Designing a nanobody against a DUF5076 domain-containing protein

The starting design is a nanobody (VHH) of 126 residues for which the model finds no reliable position on its target, a DUF5076 domain-containing protein from Alphaproteobacteria.

Target sequence: MSARPKIRLSRLRDIGWTHWNPIGLLEPGQNWEDISNADKYDGYLILVAGMVRNDIAEEEAIEYLMTIESEHMGLGRRSREAAEATIIAIQADDQLWNNG

Starting design: QVQLVETGGGLVQPGGSLRLSCTASGFNIDNFRMRWVRQAPGKGLEWLSGIPGDNDIKTYADSVKGRFTISRDNAKNTLYLQMNSLQPDDTAVYFCAALDLGGFENYSFPPLKQYWGQGTQVTVSS

Co-folded model of the target and the binder:
Amino acid sequence: MSARPKIRLSRLRDIGWTHWNPIGLLEPGQNWEDISNADKYDGYLILVAGMVRNDIAEEEAIEYLMTIESEHMGLGRRSREAAEATIIAIQADDQLWNNG
Amino acid sequence: QVQLVETGGGLVQPGGSLRLSCTASGFNIDNFRMRWVRQAPGKGLEWLSGIPGDNDIKTYADSVKGRFTISRDNAKNTLYLQMNSLQPDDTAVYFCAALDLGGFENYSFPPLKQYWGQGTQVTVSS
């Protein structure tokens, strides 16, 4: 019987706020746990985590995040470094998913 | 039975345009992330463009950005790829694909299923 894996949201937020955070909403020394809008990026991060879990091409996930930056956040077309680091961190986190 | 059928491929001169269509049966495309992927001769699969089922955030690979436009018509259950300024390097078999990510329920996902069409050949040649 196939279990429905659950994402560990605190780990996903750590990844997104550390590597992506395109608007830059943290003051020096703050953690996302200390702010009222810690869920700001959740929908975007959950979608790309699902893509990565299901072996969707890395470029597709990176371009999704970069399109969010330009089309939804008004930041124009930026370097792909932050989006790429975010996807790599999602790929590398073997504790991100709870299978049970 | 789930099926995706691509149409609209063919032979076109450099600089020309083609519009590909992908009609789905057995599921509604507005519940899926729909995608275009191509395979050039002797090469692997190259993702080109995607559109999620729940919004109109369209994504494109750098190689086609500005030249290709993805769109959908949910009433016709059909996905489109408008291809402009075609060059010989665009020669490939073009596939429509769908990702069944399932619903977001308590931040959990079922195993992914992918559905693929059989592809349509696009040839850009003088």
């Amino acid at each position: 019987m196939s279990a429905r894996p659950k994402i560990r949201l605190s780990r996903l937020r750590d990844i997104g706020w550390t590597h992506w955070n395109p608007i830059g909403l943290l003051e020096p020394g703050q953690n996302w746990e200390d702010i009222s809008n810690a869920d700001k990026y959740d929908g975007y991060l959950i979608l790309v985590a699902g893509m990565v879990r299901n072996d969707i091409a890395e470029e597709e996930a990176i371009e999704y995040l970069m399109t969010i930056e330009s089309e939804h956040m008004g930041l124009g077309r930026r370097s792909r470094e932050a989006a790429e680091a975010t996807i790599i961190a999602i790929q590398a986190d073997d504790q991100l998913w709870n299978n049970g | 039975q789930v099926q995706l059928v691509e149409t609209g491929g063919g032979l076109v001169q450099p600089g020309g345009s083609l519009r590909l269509s992908c009609t789905a049966s057995g599921f509604n495309i507005d519940n899926f992330r729909m995608r275009w992927v191509r395979q050039a001769p002797g090469k692997g699969l190259e993702w080109l463009s995607g559109i999620p089922g729940d919004n109109d955030i369209k994504t494109y690979a750098d190689s086609v950005k500005g030249r290709f436009t993805i769109s959908r018509d949910n009433a016709k259950n059909t996905l489109y790829l408008q291809m402009n300024s075609l060059q010989p390097d665009d020669t490939a078999v073009y596939f429509c694909a769908a990702l069944d990510l399932g619903g977001f329920e308590n931040y959990s996902f079922p195993p992914l299923k992918q559905y693929w069409g059989q592809g349509t050949q696009v040839t850009v040649s003088s």

All structures and binding outcomes here are computed, not measured. Residues are numbered sequentially along each chain, not by an antibody scheme, and each variant is built from and compared with the best design so far.

1. Problem: What do Y107R, S108V and F109W do together in the binder's CDR3 loop? Solution: The predicted effect is negative, so the starting design stays. The replacements add a positive charge, remove hydroxyls and enlarge an aromatic ring. Neither design is placed reliably on the target, so contacts cannot explain the result.

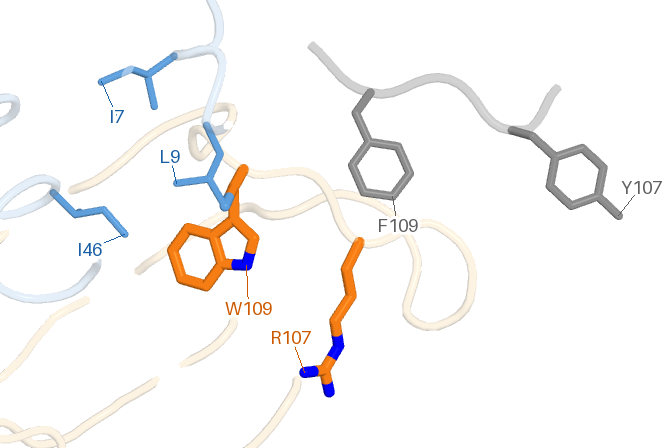
F109W and Y107R near target I7, L9 and I46, with the old binder laid onto the new pose (old side chains gray, new ones orange, target residues blue). Throughout, dashed lines are the polar contacts of just the one model drawn; the text goes by what most predictions agree on, which may be fewer bonds.

2. Problem: How does P110Q, also in CDR3, fare? Solution: The predicted effect is neutral, and the starting design is retained. The flexible, polar glutamine rests against target R4, but the proline has no dependable contacts to compare with.

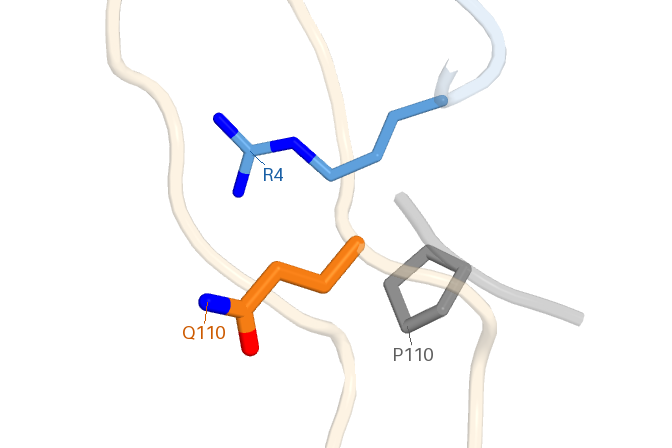
P110Q beside target R4.

3. Problem: What follows from R33Y in CDR1? Solution: The variant is far more likely to bind, by the model, and becomes the best design so far. The previously unsettled binder now takes a defined position, with Y33 lying against target L47, M51 and E60 and hydrogen-bonding to E60. Tyrosine probably suits this mixed patch because it offers a ring to the nonpolar side chains and a hydroxyl to the carboxylate.

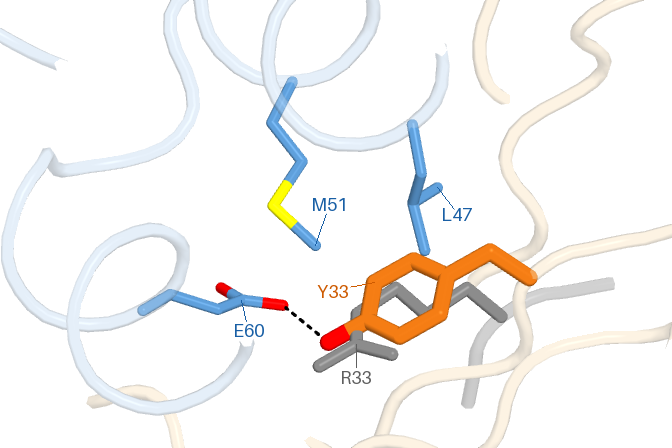
R33Y with target L47, M51 and E60.

4. Problem: Does P111G in CDR3 change the prediction? Solution: The variant is about as likely to bind, by the model, and is not kept. Proline only grazes target R4 and P5, and glycine makes no lasting contact, so there seems to be little to lose.

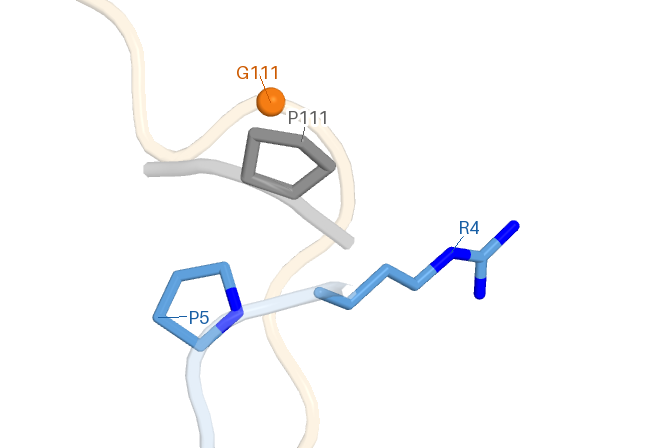
P111G near target R4 and P5.

5. Problem: What happens when P52A in CDR2 joins N106S and F109I in CDR3? Solution: The predicted effect is neutral, and none is carried forward. P52 sits against target L47, whereas the smaller alanine just brushes L47 and Y64. Binder position 106 has no stable contact either way. F109 contacts target I46 and hydrogen-bonds through its backbone to R4, while isoleucine meets target W97 instead. These changes may each be minor or may offset one another.

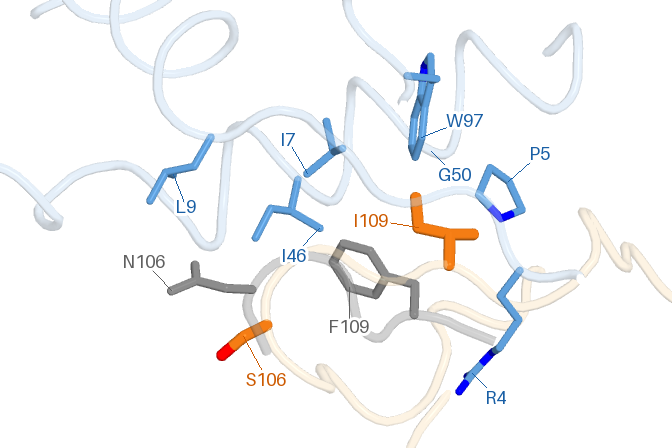
F109I and N106S with target R4, P5, I46, W97 and nearby residues.

6. Problem: How does the design respond to R35W in CDR1, K58Q in CDR2 and F104R in CDR3? Solution: The predicted effect is strongly negative, and the variant is dropped. Beforehand, R35 lies against target I56 and forms a salt bridge with E60, K58 skims target T67, and F104 rests on target I46. Afterward, the model cannot place the binder reliably. Losing the salt bridge or putting a charge beside nonpolar I46 could be responsible, but this variant cannot separate the causes.

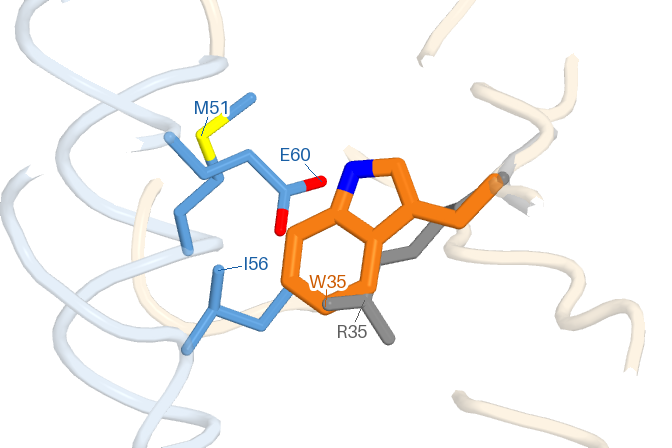
R35W near target M51, I56 and E60, with the variant laid onto the earlier design's pose.

7. Problem: What comes of D56S in CDR2 with P110S and L112F in CDR3? Solution: The predicted effect is positive, and all three join Y33 in the best design so far. Binder position 56 has no persistent contact before or after, and position 110 still grazes target R4 and P5. L112 contacts target R53 and W97; phenylalanine keeps both, reaches I46 and G50, and adds a backbone hydrogen bond to N54. Meanwhile binder L99, L101 and F109 lose their packing against target N54, G50 and I46, respectively. The larger ring plausibly fills this surface better, though its contribution is not isolated.

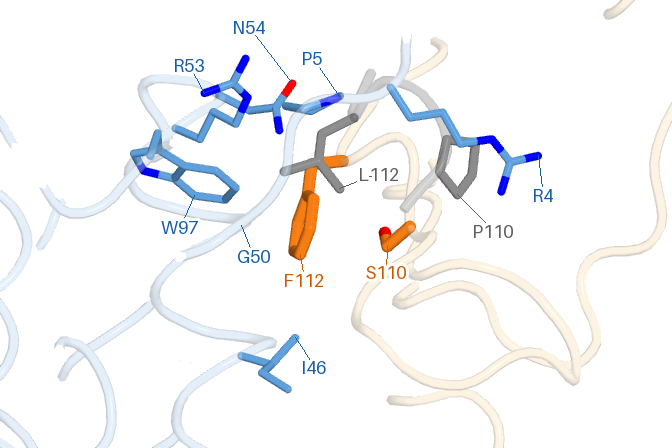
L112F and P110S with target R4, P5, I46, G50, R53, N54 and W97.

8. Problem: What is the combined effect of R35K in CDR1, K58R in CDR2 and L101E in CDR3? Solution: By the model, this variant is far less likely to bind, and it is discarded. Lysine preserves the salt bridge to target E60 but loses arginine's contact with I56. Binder position 58 still skims target T67 and E71. L101 sits against target L47, while glutamate only brushes I46 and L47. Binder F109 also shifts its backbone hydrogen bond from target R4 to P5 and regains I46. A carboxylate beside nonpolar residues may be costly, as may the lost I56 contact, but neither is tested alone.

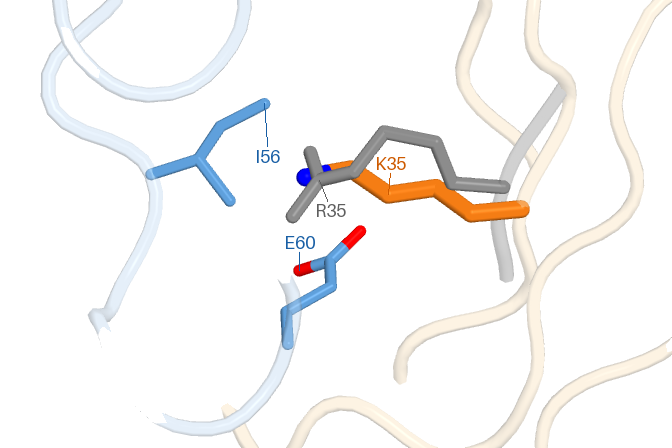
R35K with target I56 and E60.

9. Problem: What does Y107A do in CDR3? Solution: The prediction is essentially unchanged, and tyrosine stays. Neither side chain holds a contact with the target. The backbone hydrogen bond from binder F109 to target R4 disappears, suggesting that this bond is dispensable.

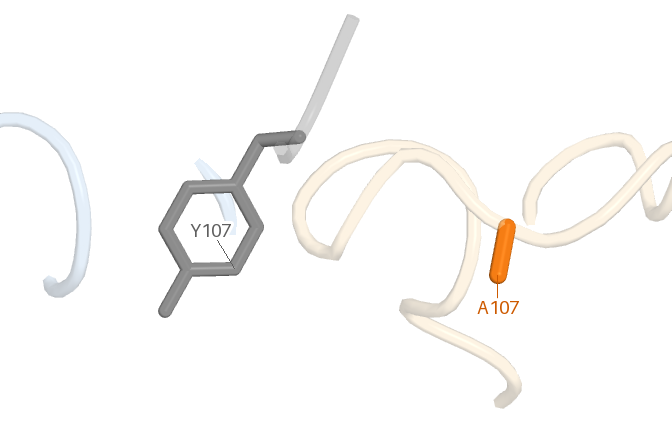
Y107A, with the old binder laid onto the new pose and no target residue close enough to draw.

10. Problem: How does S110K in CDR3 compare? Solution: Its predicted effect is negative, so serine remains. Serine lightly touches target R4 and P5, and lysine only R4. Binder L99 and F112 gain packing against target N54, and L101 against G50, but binder F109 loses its bond to R4, P111 its packing on R4, and F112 its contact with I46. The longer side chain may rearrange the loop, and its positive charge may be unwelcome near R4.

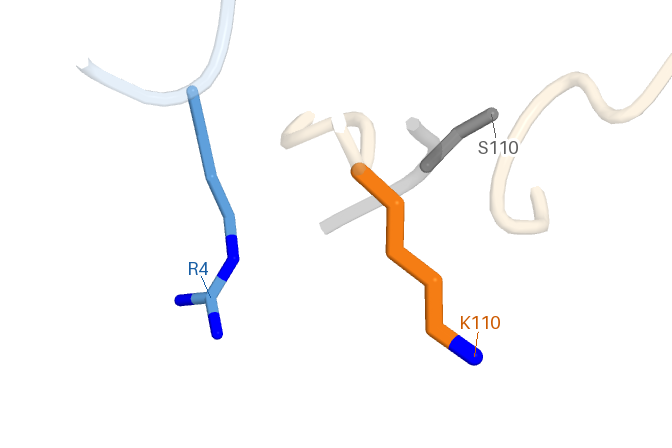
S110K beside target R4, with the old binder laid onto the new pose.

11. Problem: What about S110F at the same position? Solution: This variant is less likely to bind, by the model, and is set aside. The ring grazes target R4 and loses serine's light touch on P5. Binder L99 gains contact with target N54, but the backbone hydrogen bonds from F109 to target R4 and from F112 to N54 vanish. Since phenylalanine is uncharged, bulk is a likelier shared cause than charge.

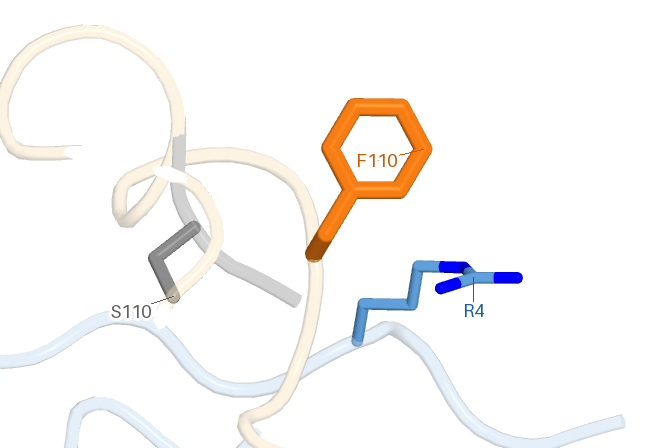
S110F beside target R4, with the old binder laid onto the new pose.

12. Problem: What results from P111D in CDR3? Solution: The predicted effect is neutral, and proline is kept. Aspartate exchanges proline's packing against target R4 for a salt bridge, and binder Y107 gains contact with target I7. The new attraction may only repay the cost of drawing the charged groups away from water.

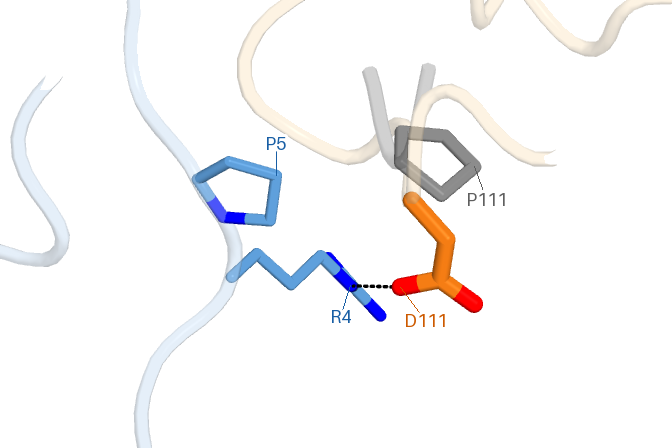
P111D with target R4 and P5.

13. Problem: How does the model judge F109Q in CDR3? Solution: Predicted binding stays about level, and the replacement is not adopted. Glutamine retains the backbone hydrogen bond to target R4 and also bonds to it through the side chain, while binder P111 loses its packing there. An aromatic ring appears unnecessary at position 109.

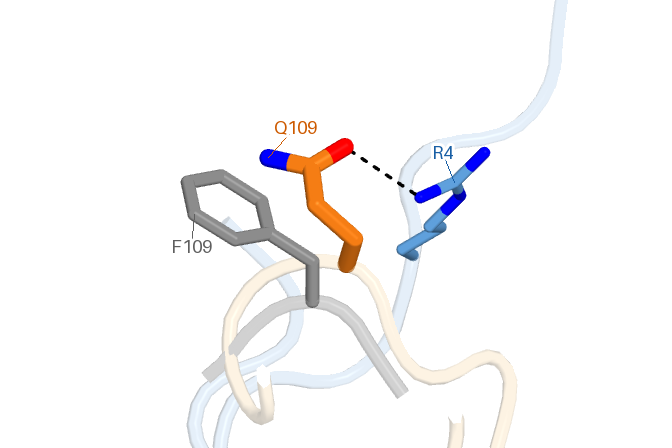
F109Q beside target R4.

14. Problem: What does Y33F do in CDR1? Solution: The predicted effect is large and negative, so tyrosine stays. Without the hydroxyl, the hydrogen bond to target E60 goes, along with packing against L47 and E60, leaving M51. Binder F112 loses target I46 and its bond to N54, and L99 trades target M51 for N54. New contacts from binder L101 to target G50 and from F109 to target P5 do not compensate. The hydroxyl probably anchors the ring and helps seat the wider interface.

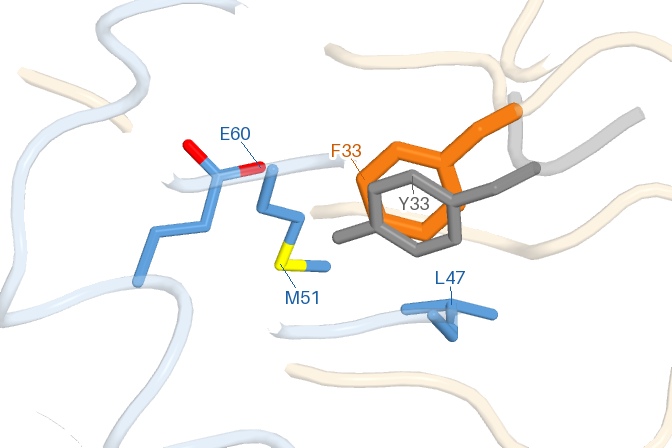
Y33F with target L47, M51 and E60.

15. Problem: How does R35S in CDR1 turn out? Solution: The variant is much less likely to bind, by the model, and is rejected. Arginine contacts target I56 and pairs with E60, whereas with serine the binder has no dependable placement. This single replacement isolates position 35, where reach and positive charge both plausibly matter.

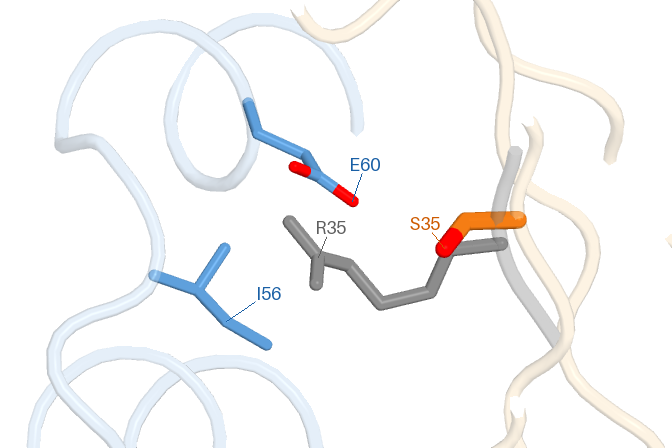
R35S with target I56 and E60.

16. Problem: What is the effect of S110I in CDR3? Solution: The predicted effect is negative, and serine is retained. Where serine only skims target R4 and P5, isoleucine nestles against P5, K6, I7 and W97, and binder L99 gains target N54. Yet binder F109 loses its bond to R4, P111 its packing there, and F112 its contact with target I46. Lysine, phenylalanine and isoleucine at 110 each cost F112 an interaction, so disturbing that neighbor may outweigh any local gain.

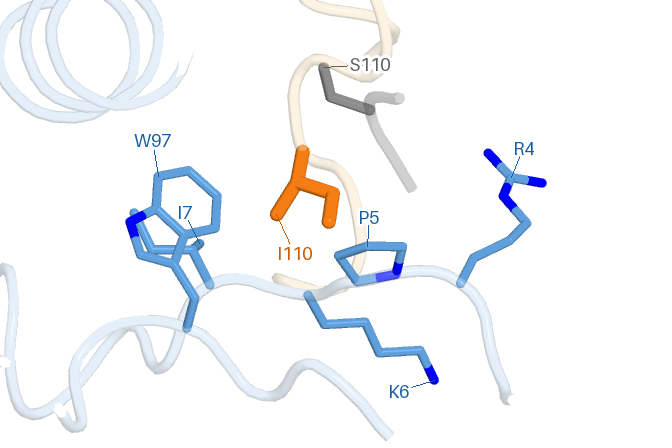
S110I with target R4, P5, K6, I7 and W97.

The best design overall is variant 7, carrying R33Y, D56S, P110S and L112F. By the model, it is far more likely to bind than the starting design, and its interface is predicted with confidence.

Final design: QVQLVETGGGLVQPGGSLRLSCTASGFNIDNFYMRWVRQAPGKGLEWLSGIPGDNSIKTYADSVKGRFTISRDNAKNTLYLQMNSLQPDDTAVYFCAALDLGGFENYSFSPFKQYWGQGTQVTVSS

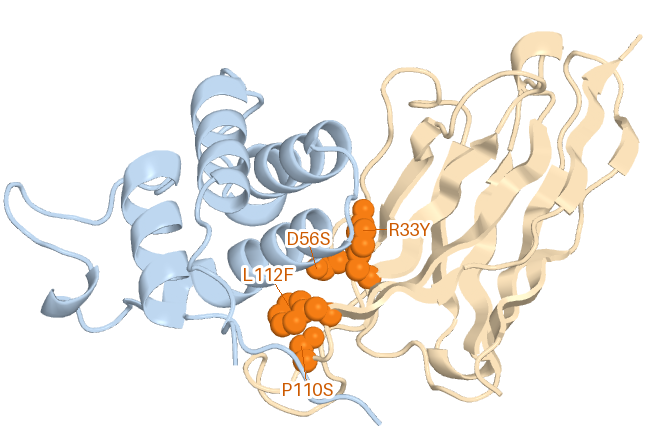
The final complex, with the target pale blue, the binder pale orange and the side chains that differ from the start as orange spheres.

The predictions favor a binder that engages target E60 while covering the nonpolar surface beside it. That calls for tyrosine at binder position 33, with its ring on target L47 and M51 and its hydroxyl on E60, and arginine at 35, reaching target I56 and E60. In CDR3, the favored design has leucines at 99 and 101 over target L47, G50 and M51, and phenylalanine at 112 against target I46, G50, R53 and W97, although none of these is tested alone. Untested support comes from binder W47, which hydrogen-bonds to target E60, K65, which pairs with target E63, and I57 and T59, which lie along the target helix from E63 to H72.

The predictions argue against removing the hydroxyl at binder position 33, shrinking 35 to serine, or exchanging the small serine at 110 for a bulky residue. Charges at 101 and 104 are suspect, though seen only alongside other replacements. Positions 107, 109 and 111 tolerate the single replacements tried, and extra polar contacts with target R4 bring no predicted gain.